Tuning a nanobody against a DjlA domain protein

The target is a co-chaperone DjlA N-terminal domain-containing protein from Saprospiraceae, possibly just one domain of it. All structures and changes in binding here come from a computer model judging predicted interfaces, not from measurements.

Target sequence: MDQDLGLLSKDELTQLEDAFAYITILIAGADGKIDEKEITWAEKIAHIRTFAGDERLKAFHEAVDQNLHSRIETLISELPKDVSSRSKMISEKLAQLNPVLSSLDSYIGAYLYKGFLTFAERVAKSSGGFLSFFTISPEERKWIGLPMLNAIFYDEGEEE

Starting nanobody: QVQLVESGGGLVQAGDSLRVSCAGSGFTFGAFLLGWFRQAPGKEREFVASIFPGGTTDYADSVRGRFTISRDNAESMMYLQMNSLKPEDTAVYYCAAMVLRGGDEDYSSEVDYWGQGTQVTVSS

In silico complex, binder last:
């Protein structure tokens, strides 16, 4: 296990790992339908992070990659089918990460926060094209910035 | 009040490089999808490049591999590095910003803020 995350409870670690499944469902299902292409792309992104991500979090990324498919399936079955209720519940679940992220070393917290943002962005752009600036639907625009998460910086020029 | 101001345009020769900049004020820069658009005389404004709050980028096919977008949220700056410039890159270049932090609020699909533009002219 990663030493930087070693002080988290099992439940807290599970919340961090599950964030990727929740974000996948939130973004892929933002317009009501859950886009299988975006889900498949999300699983590929998680796999790539096991060897292209920060070495200090290698074990974390491996755990996410190993479980993401099954967690997405399970959470889809447990979440409301109504898009508005589903997105609201996901938002509430993700907001529970704020105290967990703020308890971490500031570099690690910022890394994870940025990682969630880039993950949501890549899920949204799984079939990107010439006008990718405008390929994000109004429904995806609502959630892609992960507004339920407090911004975390590590003095590298990012604010709020 | 929100402002976006471009700079760095000018006249260059084909094959040259040029960097244009966009300075933002009056808003939290890191909360926005940022981008560059351009408009040549007699043509519609077209997408050039975008960069999301998390750093994900995308490019129009006509500039991919030649142009690089970047952002510096601490300085409220966005940049477009334009290499291997061609006469067809001649245009007014506009920076654009679109908010991505809204949750329950209604969104339009339109760009929220535009800059005034900076002219780039590439001679053959």
């Amino acid at each position: 296990m990663d030493q930087d995350l070693g002080l988290l409870s099992k439940d807290e670690l599970t919340q961090l790992e599950d964030a990727f499944a929740y974000i996948t469902i939130l973004i892929a299902g933002a317009d009501g339908k859950i886009d299988e292409k975006e889900i498949t792309w999300a699983e590929k992104i998680a796999h790539i992070r096991t060897f292209a991500g920060d070495e200090r979090l290698k074990a974390f990324h491996e755990a996410v990659d190993q479980n993401l498919h099954s967690r997405i399936e399970t959470l889809i079955s447990e979440l409301p089918k109504d898009v508005s209720s589903r997105s609201k519940m996901i938002s509430e679940k993700l907001a529970q990460l704020n105290p967990v992220l703020s308890s971490l070393d500031s570099y690690i917290g910022a890394y994870l926060y940025k990682g969630f943002l880039t993950f949501a962005e890549r899920v949204a752009k799984s079939s990107g094209g010439f006008l990718s600036f405008f390929t994000i639907s109004p429904e995806e625009r609502k959630w892609i910035g992960l507004p339920m998460l407090n911004a975390i910086f590590y003095d590298e020029g990012e604010e709020e | 009040q929100v402002q976006l101001v471009e700079s760095g345009g000018g006249l260059v020769q084909a094959g040259d490089s040029l960097r244009v900049s966009c300075a933002g004020s009056g808003f939290t820069f890191g909360a926005f999808l940022l981008g560059w658009f351009r408009q040549a005389p007699g043509k519609e404004r077209e997408f050039v490049a975008s960069i999301f709050p998390g750093g994900t980028t995308d490019y129009a096919d006509s500039v991919r591999g030649r142009f690089t977008i970047s952002r510096d949220n601490a300085e409220s700056m966005m940049y477009l590095q334009m290499n291997s410039l061609k006469p067809e890159d001649t245009a007014v270049y506009y920076c654009a910003a679109m908010v991505l932090r809204g949750g329950d609020e209604d969104y339009s699909s339109e760009v929220d803020y535009w800059g005034q533009g900076t002219q780039v002219t590439v001679s053959s």

Numbering is sequential along each chain, not an antibody scheme. The nanobody starts with Leu33, Phe37, Phe47, Ser50, Met98 and Val111 gathered around a target loop carrying Phe133 and Phe134. Its CDR2 loop hydrogen bonds to Glu121 and Lys125 on a target helix, while CDR3 engages target Arg141 through packing, backbone hydrogen bonds and a salt bridge from Asp112. Each step modifies the best design so far, called the reference, and is compared with it. All substitutions are in the nanobody.

1. D58R/S108R. Asp58 in CDR2 rests against target Ser132, and the backbone of Ser108 in CDR3 hydrogen bonds to target Arg141. The pair is expected to hurt badly. No reliable pose emerges, though two new positive charges near target Lys125 and Arg141 could plausibly cause repulsion.

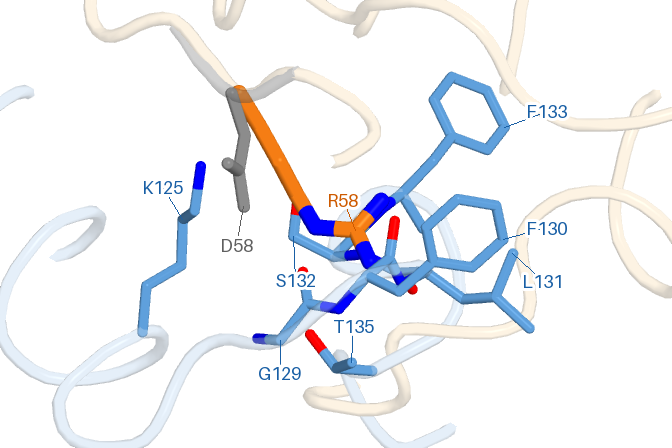
D58R near target Lys125, Ser132 and Phe133, with the old side chain gray, the new one orange and target residues blue. In every panel, a dashed line is a polar contact in that particular model; only those that persist from model to model count as bonds in the text.

2. G54Y/L100S. Gly54 in CDR2 makes a backbone hydrogen bond to target Glu121, and Leu100 in CDR3 lies against target Ile144. These substitutions are expected to hurt a great deal, and the nanobody cannot be placed with confidence. Tyrosine may crowd the helix, while serine probably gives up a hydrophobic contact.

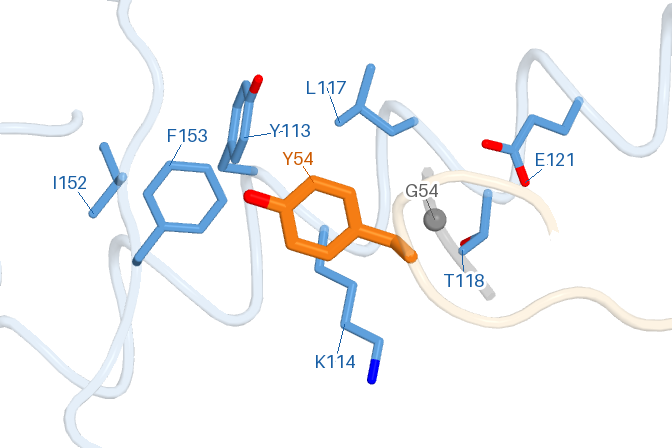
G54Y beside target Leu117, Thr118 and Glu121.

3. S50N/D58N. These CDR2 positions touch target Phe133 and Ser132, respectively. Asparagine at both is expected to hurt severely. With no dependable structure to inspect, one guess is that a larger polar group at position 50 fits poorly against the aromatic ring.

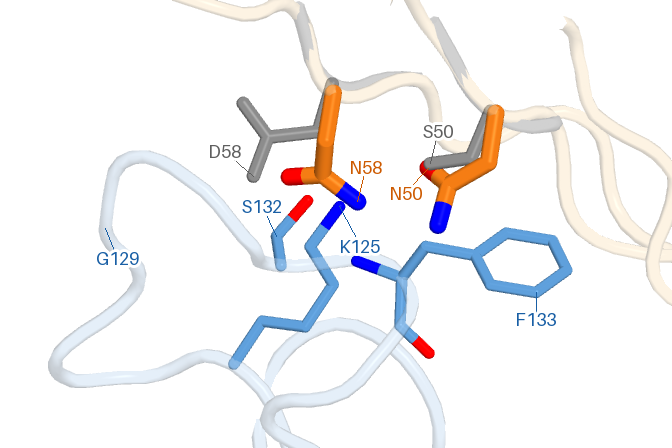
S50N/D58N with target Lys125, Ser132 and Phe133.

4. L100M/G103A. In CDR3, Leu100 contacts target Ile144, and Gly103 grazes target Lys142, Trp143 and Pro147. The change is expected to hurt. Met100 still reaches Ile144, and Ala103 brushes only Pro147. Flexible methionine may fit less snugly than leucine, or alanine may restrict the loop.

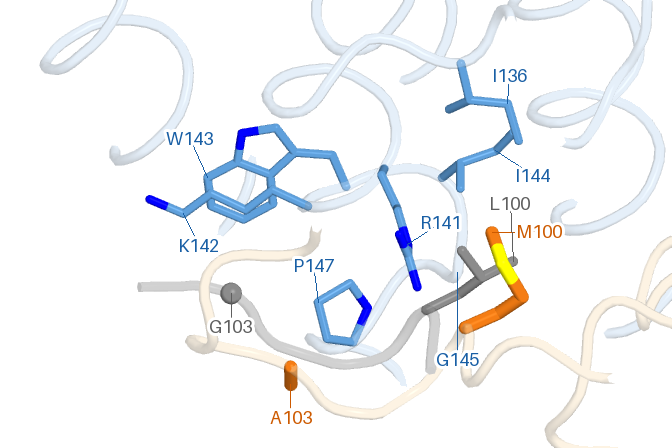
L100M/G103A near target Trp143, Ile144 and Pro147.

5. G54V/R101L. Gly54 bonds through its backbone to target Glu121, while Arg101 in CDR3 lightly touches target Tyr113 and the loop around Pro147. Together they are expected to hurt greatly, leaving no convincing pose. Branched valine may not suit glycine's space or backbone shape, and leucine lacks arginine's reach and polar tip.

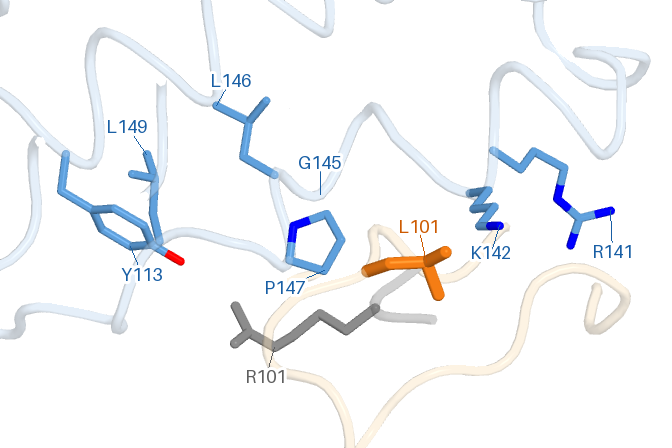
R101L with target Tyr113, Gly145, Leu146 and Pro147.

6. Y107W/S109M. In CDR3, Tyr107 lies along target Arg141 and Lys142, and Ser109 skims target Phe134 and Arg141. Enlarging both is expected to hurt. Trp107 keeps the same partners, and Met109 makes only glancing contacts, so the interface offers no clear explanation.

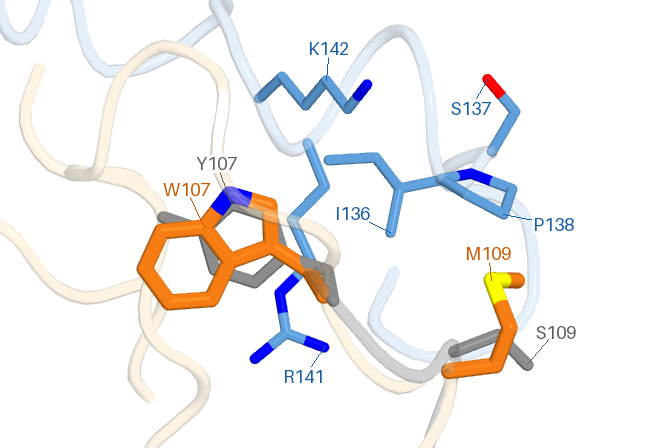
Y107W/S109M beside target Pro138, Arg141 and Lys142.

7. L100G/R101Q. Leu100 sits on target Ile144, with Arg101 at the edge of the same target loop. This step is expected to hurt heavily, and the binding mode becomes uncertain. Glycine removes the hydrophobic side chain and may loosen CDR3, though the shorter, neutral glutamine could contribute.

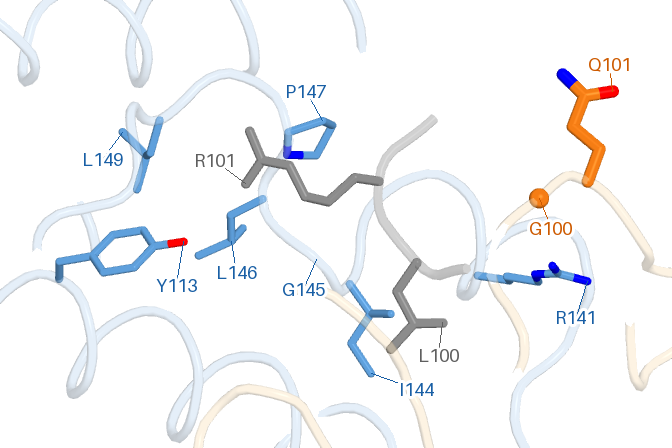
L100G/R101Q near target Tyr113, Ile144 and Pro147.

8. P53H/E110D. Pro53 in CDR2 only just reaches target Glu121, as Glu110 in CDR3 does target Arg141. The substitutions are expected to hurt sharply, and no trustworthy pose results. Such faint contacts explain little, so these residues may matter more for loop shape.

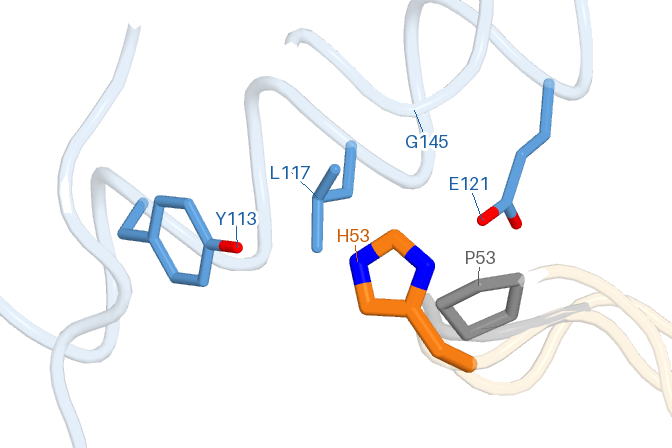
P53H with target Tyr113, Leu117 and Glu121.

9. T56V/E105R. Thr56 in CDR2 leans on target Glu121 and hydrogen bonds to it through both side chain and backbone. Glu105 in CDR3 grazes target Lys142. The pair is expected to help and becomes the reference. Val56 keeps the backbone bond and now nestles against target Thr118, Glu121 and Arg122. Arg105 still only grazes Lys142, and nanobody Ser109 gains a hydrogen bond to the backbone of target Ile136. Valine plausibly suits the nonpolar parts of those helix side chains, but its effect cannot be separated from that of Arg105.

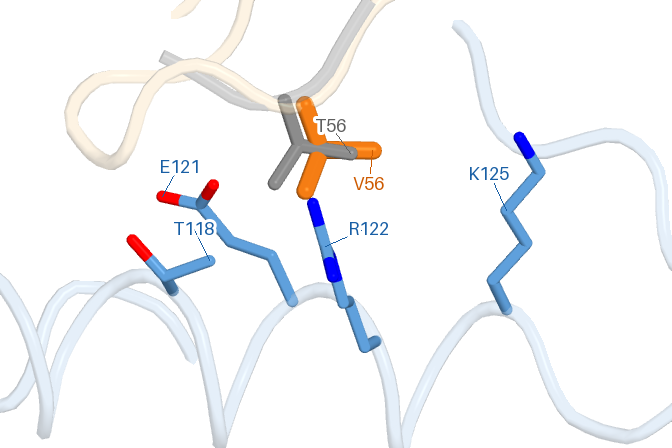
T56V beside target Thr118, Glu121 and Arg122.

10. G54A/D58R. In the new reference, the Gly54 backbone bonds to target Thr118 and Glu121. Asp58 forms a salt bridge with target Lys125, touches Phe130 and bonds to the Leu131 backbone. Replacing both is expected to hurt. Ala54 keeps the Glu121 bond and meets target Leu117 and Thr118, but Arg58 finds no firm partner. The pose shifts, parting nanobody Ser50 from target Phe133 and breaking bonds from nanobody Arg101 to the backbone of target Gly145 and Leu146. These losses probably outweigh the added packing.

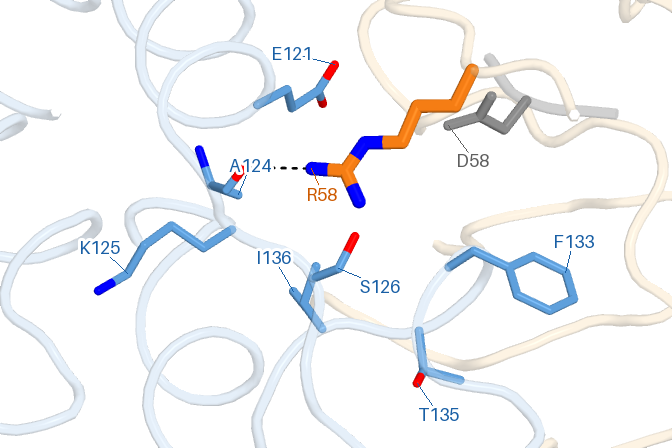
D58R among target Ala124, Lys125 and Phe133.

11. D58R/S108R. The opening pair returns on the current reference, where Asp58 pairs with target Lys125 and the Ser108 backbone bonds to target Arg141. Here it is expected to hurt. Arg58 bonds to the backbone of target Ala124 and Thr135, and Arg108 retains the Arg141 bond. As the nanobody shifts, its Met98 gains target Phe134, but Leu33 and Ser50 leave target Phe133 and Gly54 loses target Thr118. The gains seemingly fall short of the losses.

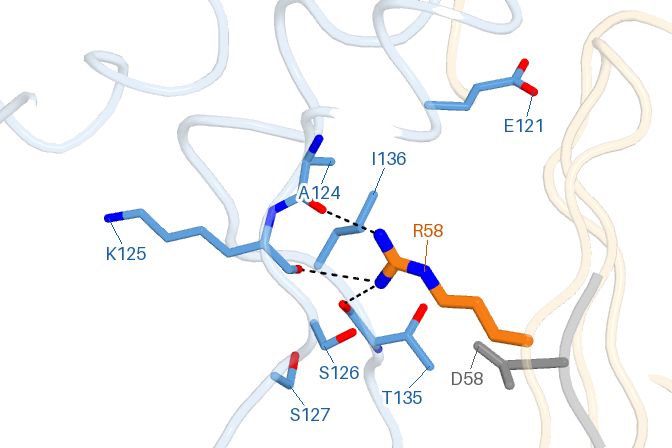
D58R with target Ala124, Lys125 and Thr135.

12. D58R/V99Y. Asp58 contacts target Lys125, Phe130 and Leu131, and Val99 in CDR3 makes a backbone hydrogen bond to target Arg141. This combination is expected to help, and it joins T56V/E105R in the reference. Arg58 bonds to the backbone of target Ala124, and Tyr99 keeps the Arg141 bond. The pose shifts again and Gly54 loses target Thr118, but now nanobody Leu33 and Ser50 trade target Phe133 for Phe134, and Arg101 settles against target Pro147. Since D58R fares poorly with its other partners, the benefit may come from Tyr99 or from the two jointly supporting this repacking.

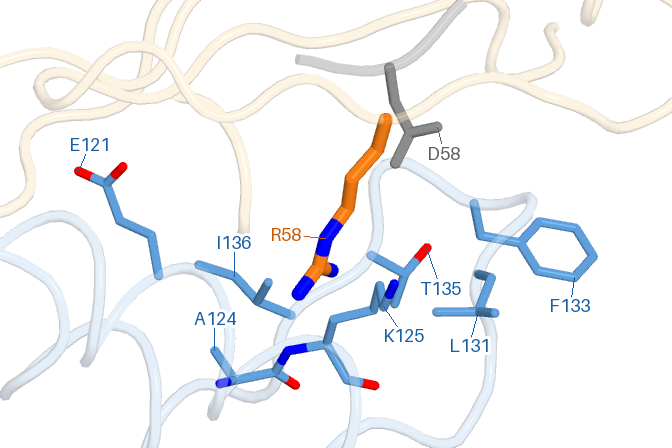
D58R near target Ala124, Lys125 and Leu131.

13. A31G/L33V. In CDR1, Ala31 has no consistent target contact, while Leu33 presses against target Phe134 and Ile136. Trimming both is expected to hurt badly, with no reliable placement. Valine may be too short to reach the hydrophobic patch, and glycine may make the loop floppier.

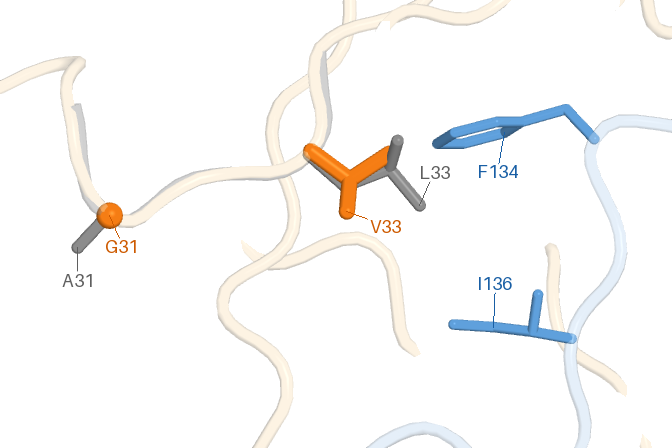
A31G/L33V with target Phe134 and Ile136.

14. L33T/Y99V. Leu33 contacts target Phe134 and Ile136, and Tyr99, here reverted, bonds through its backbone to target Arg141. The step is expected to hurt severely and yields no credible pose. Threonine is shorter and more polar than leucine, and the reversion may undo the repacking of step 12. Either could be responsible.

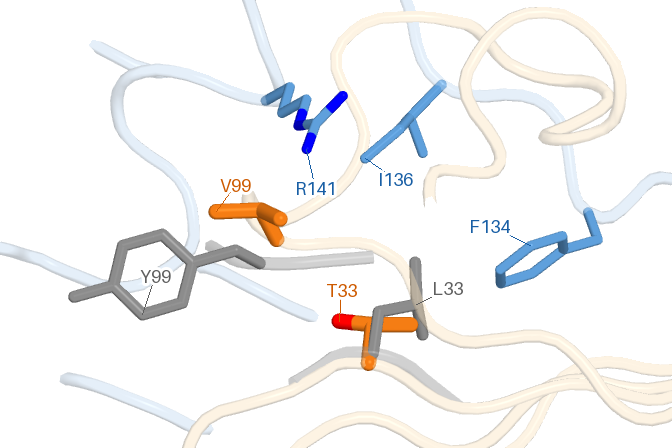
L33T/Y99V near target Phe134, Ile136 and Arg141.

15. G54S/Y107M. Gly54 holds its backbone bond to target Glu121, and Tyr107 rests on target Arg141. These substitutions are expected to hurt greatly. Ser54 adds hydrogen bonds to target Thr118 and Glu121 and touches Lys114 and Leu117, while Met107 spans target Pro138, Arg141 and Lys142. Nanobody Arg101 gains packing on target Gly145 but loses its bond to Leu146, and nanobody Asp104 leaves target Trp143. The contacts do not explain so large a penalty, which may reflect strain in CDR2 or the missing aromatic ring.

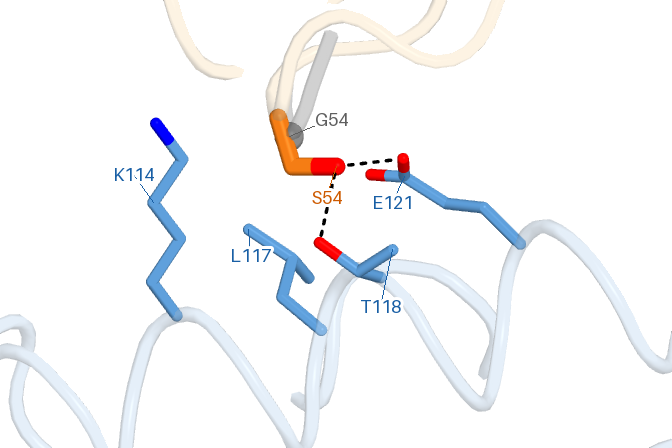
G54S beside target Lys114, Leu117, Thr118 and Glu121.

16. F52Y/G54I. Phe52 in CDR2 sits among target Glu121, Ile136 and Ile144, and Gly54 bonds to that same glutamate. The pair is expected to hurt heavily, leaving the pose unresolved. A hydroxyl may be unwelcome beside the target's isoleucines, and bulk at position 54 may crowd the helix.

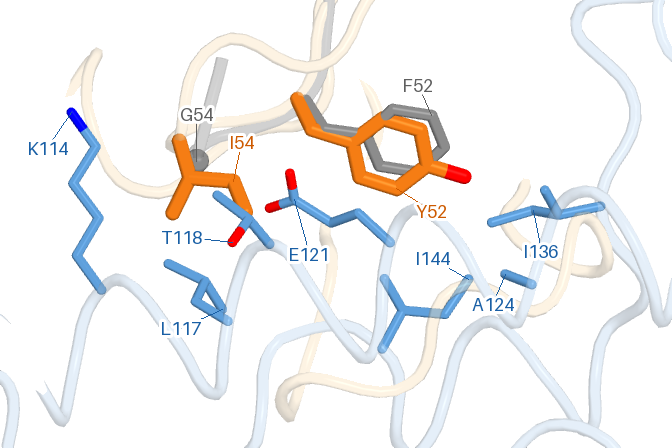
F52Y/G54I with target Leu117, Glu121, Ile136 and Ile144.

The best design comes from step 12 and carries T56V/D58R/V99Y/E105R. It is predicted to bind far better than the start, with moderate confidence in the modelled interface.

Final nanobody: QVQLVESGGGLVQAGDSLRVSCAGSGFTFGAFLLGWFRQAPGKEREFVASIFPGGVTRYADSVRGRFTISRDNAESMMYLQMNSLKPEDTAVYYCAAMYLRGGDRDYSSEVDYWGQGTQVTVSS

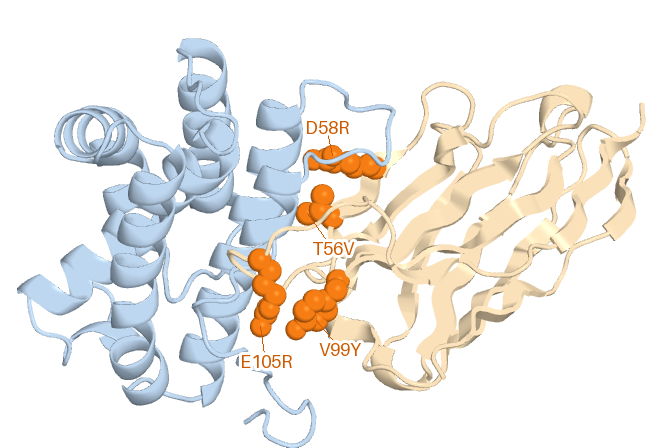
The final complex, with the target pale blue, the nanobody pale orange and the side chains of T56V/D58R/V99Y/E105R as orange spheres.

For this target, the predictions favor hydrophobic cover for its Phe133, Phe134, Ile136 and Ile144, supplied by nanobody Leu33, Phe37, Phe47, Phe52 and Met98, with a small Ser50 alongside. Against the target's Glu121 helix, they favor glycine at 54 and a compact nonpolar residue at 56. In CDR3, acidic Asp112 and Asp104 pair with target Arg141 and Lys142, aromatic Tyr107 lies on Arg141, and the long, polar Arg101 bonds to target Tyr113 and the backbone of Gly145, Leu146 and Leu149.

The favored substitutions are best kept in their pairs, T56V/E105R and D58R/V99Y. The predictions argue against replacing Gly54, Leu100, Arg101 or Tyr107, or shortening Leu33, although each warning rests on paired changes. Extra local contacts are no guarantee of predicted improvement, especially when contacts elsewhere slip.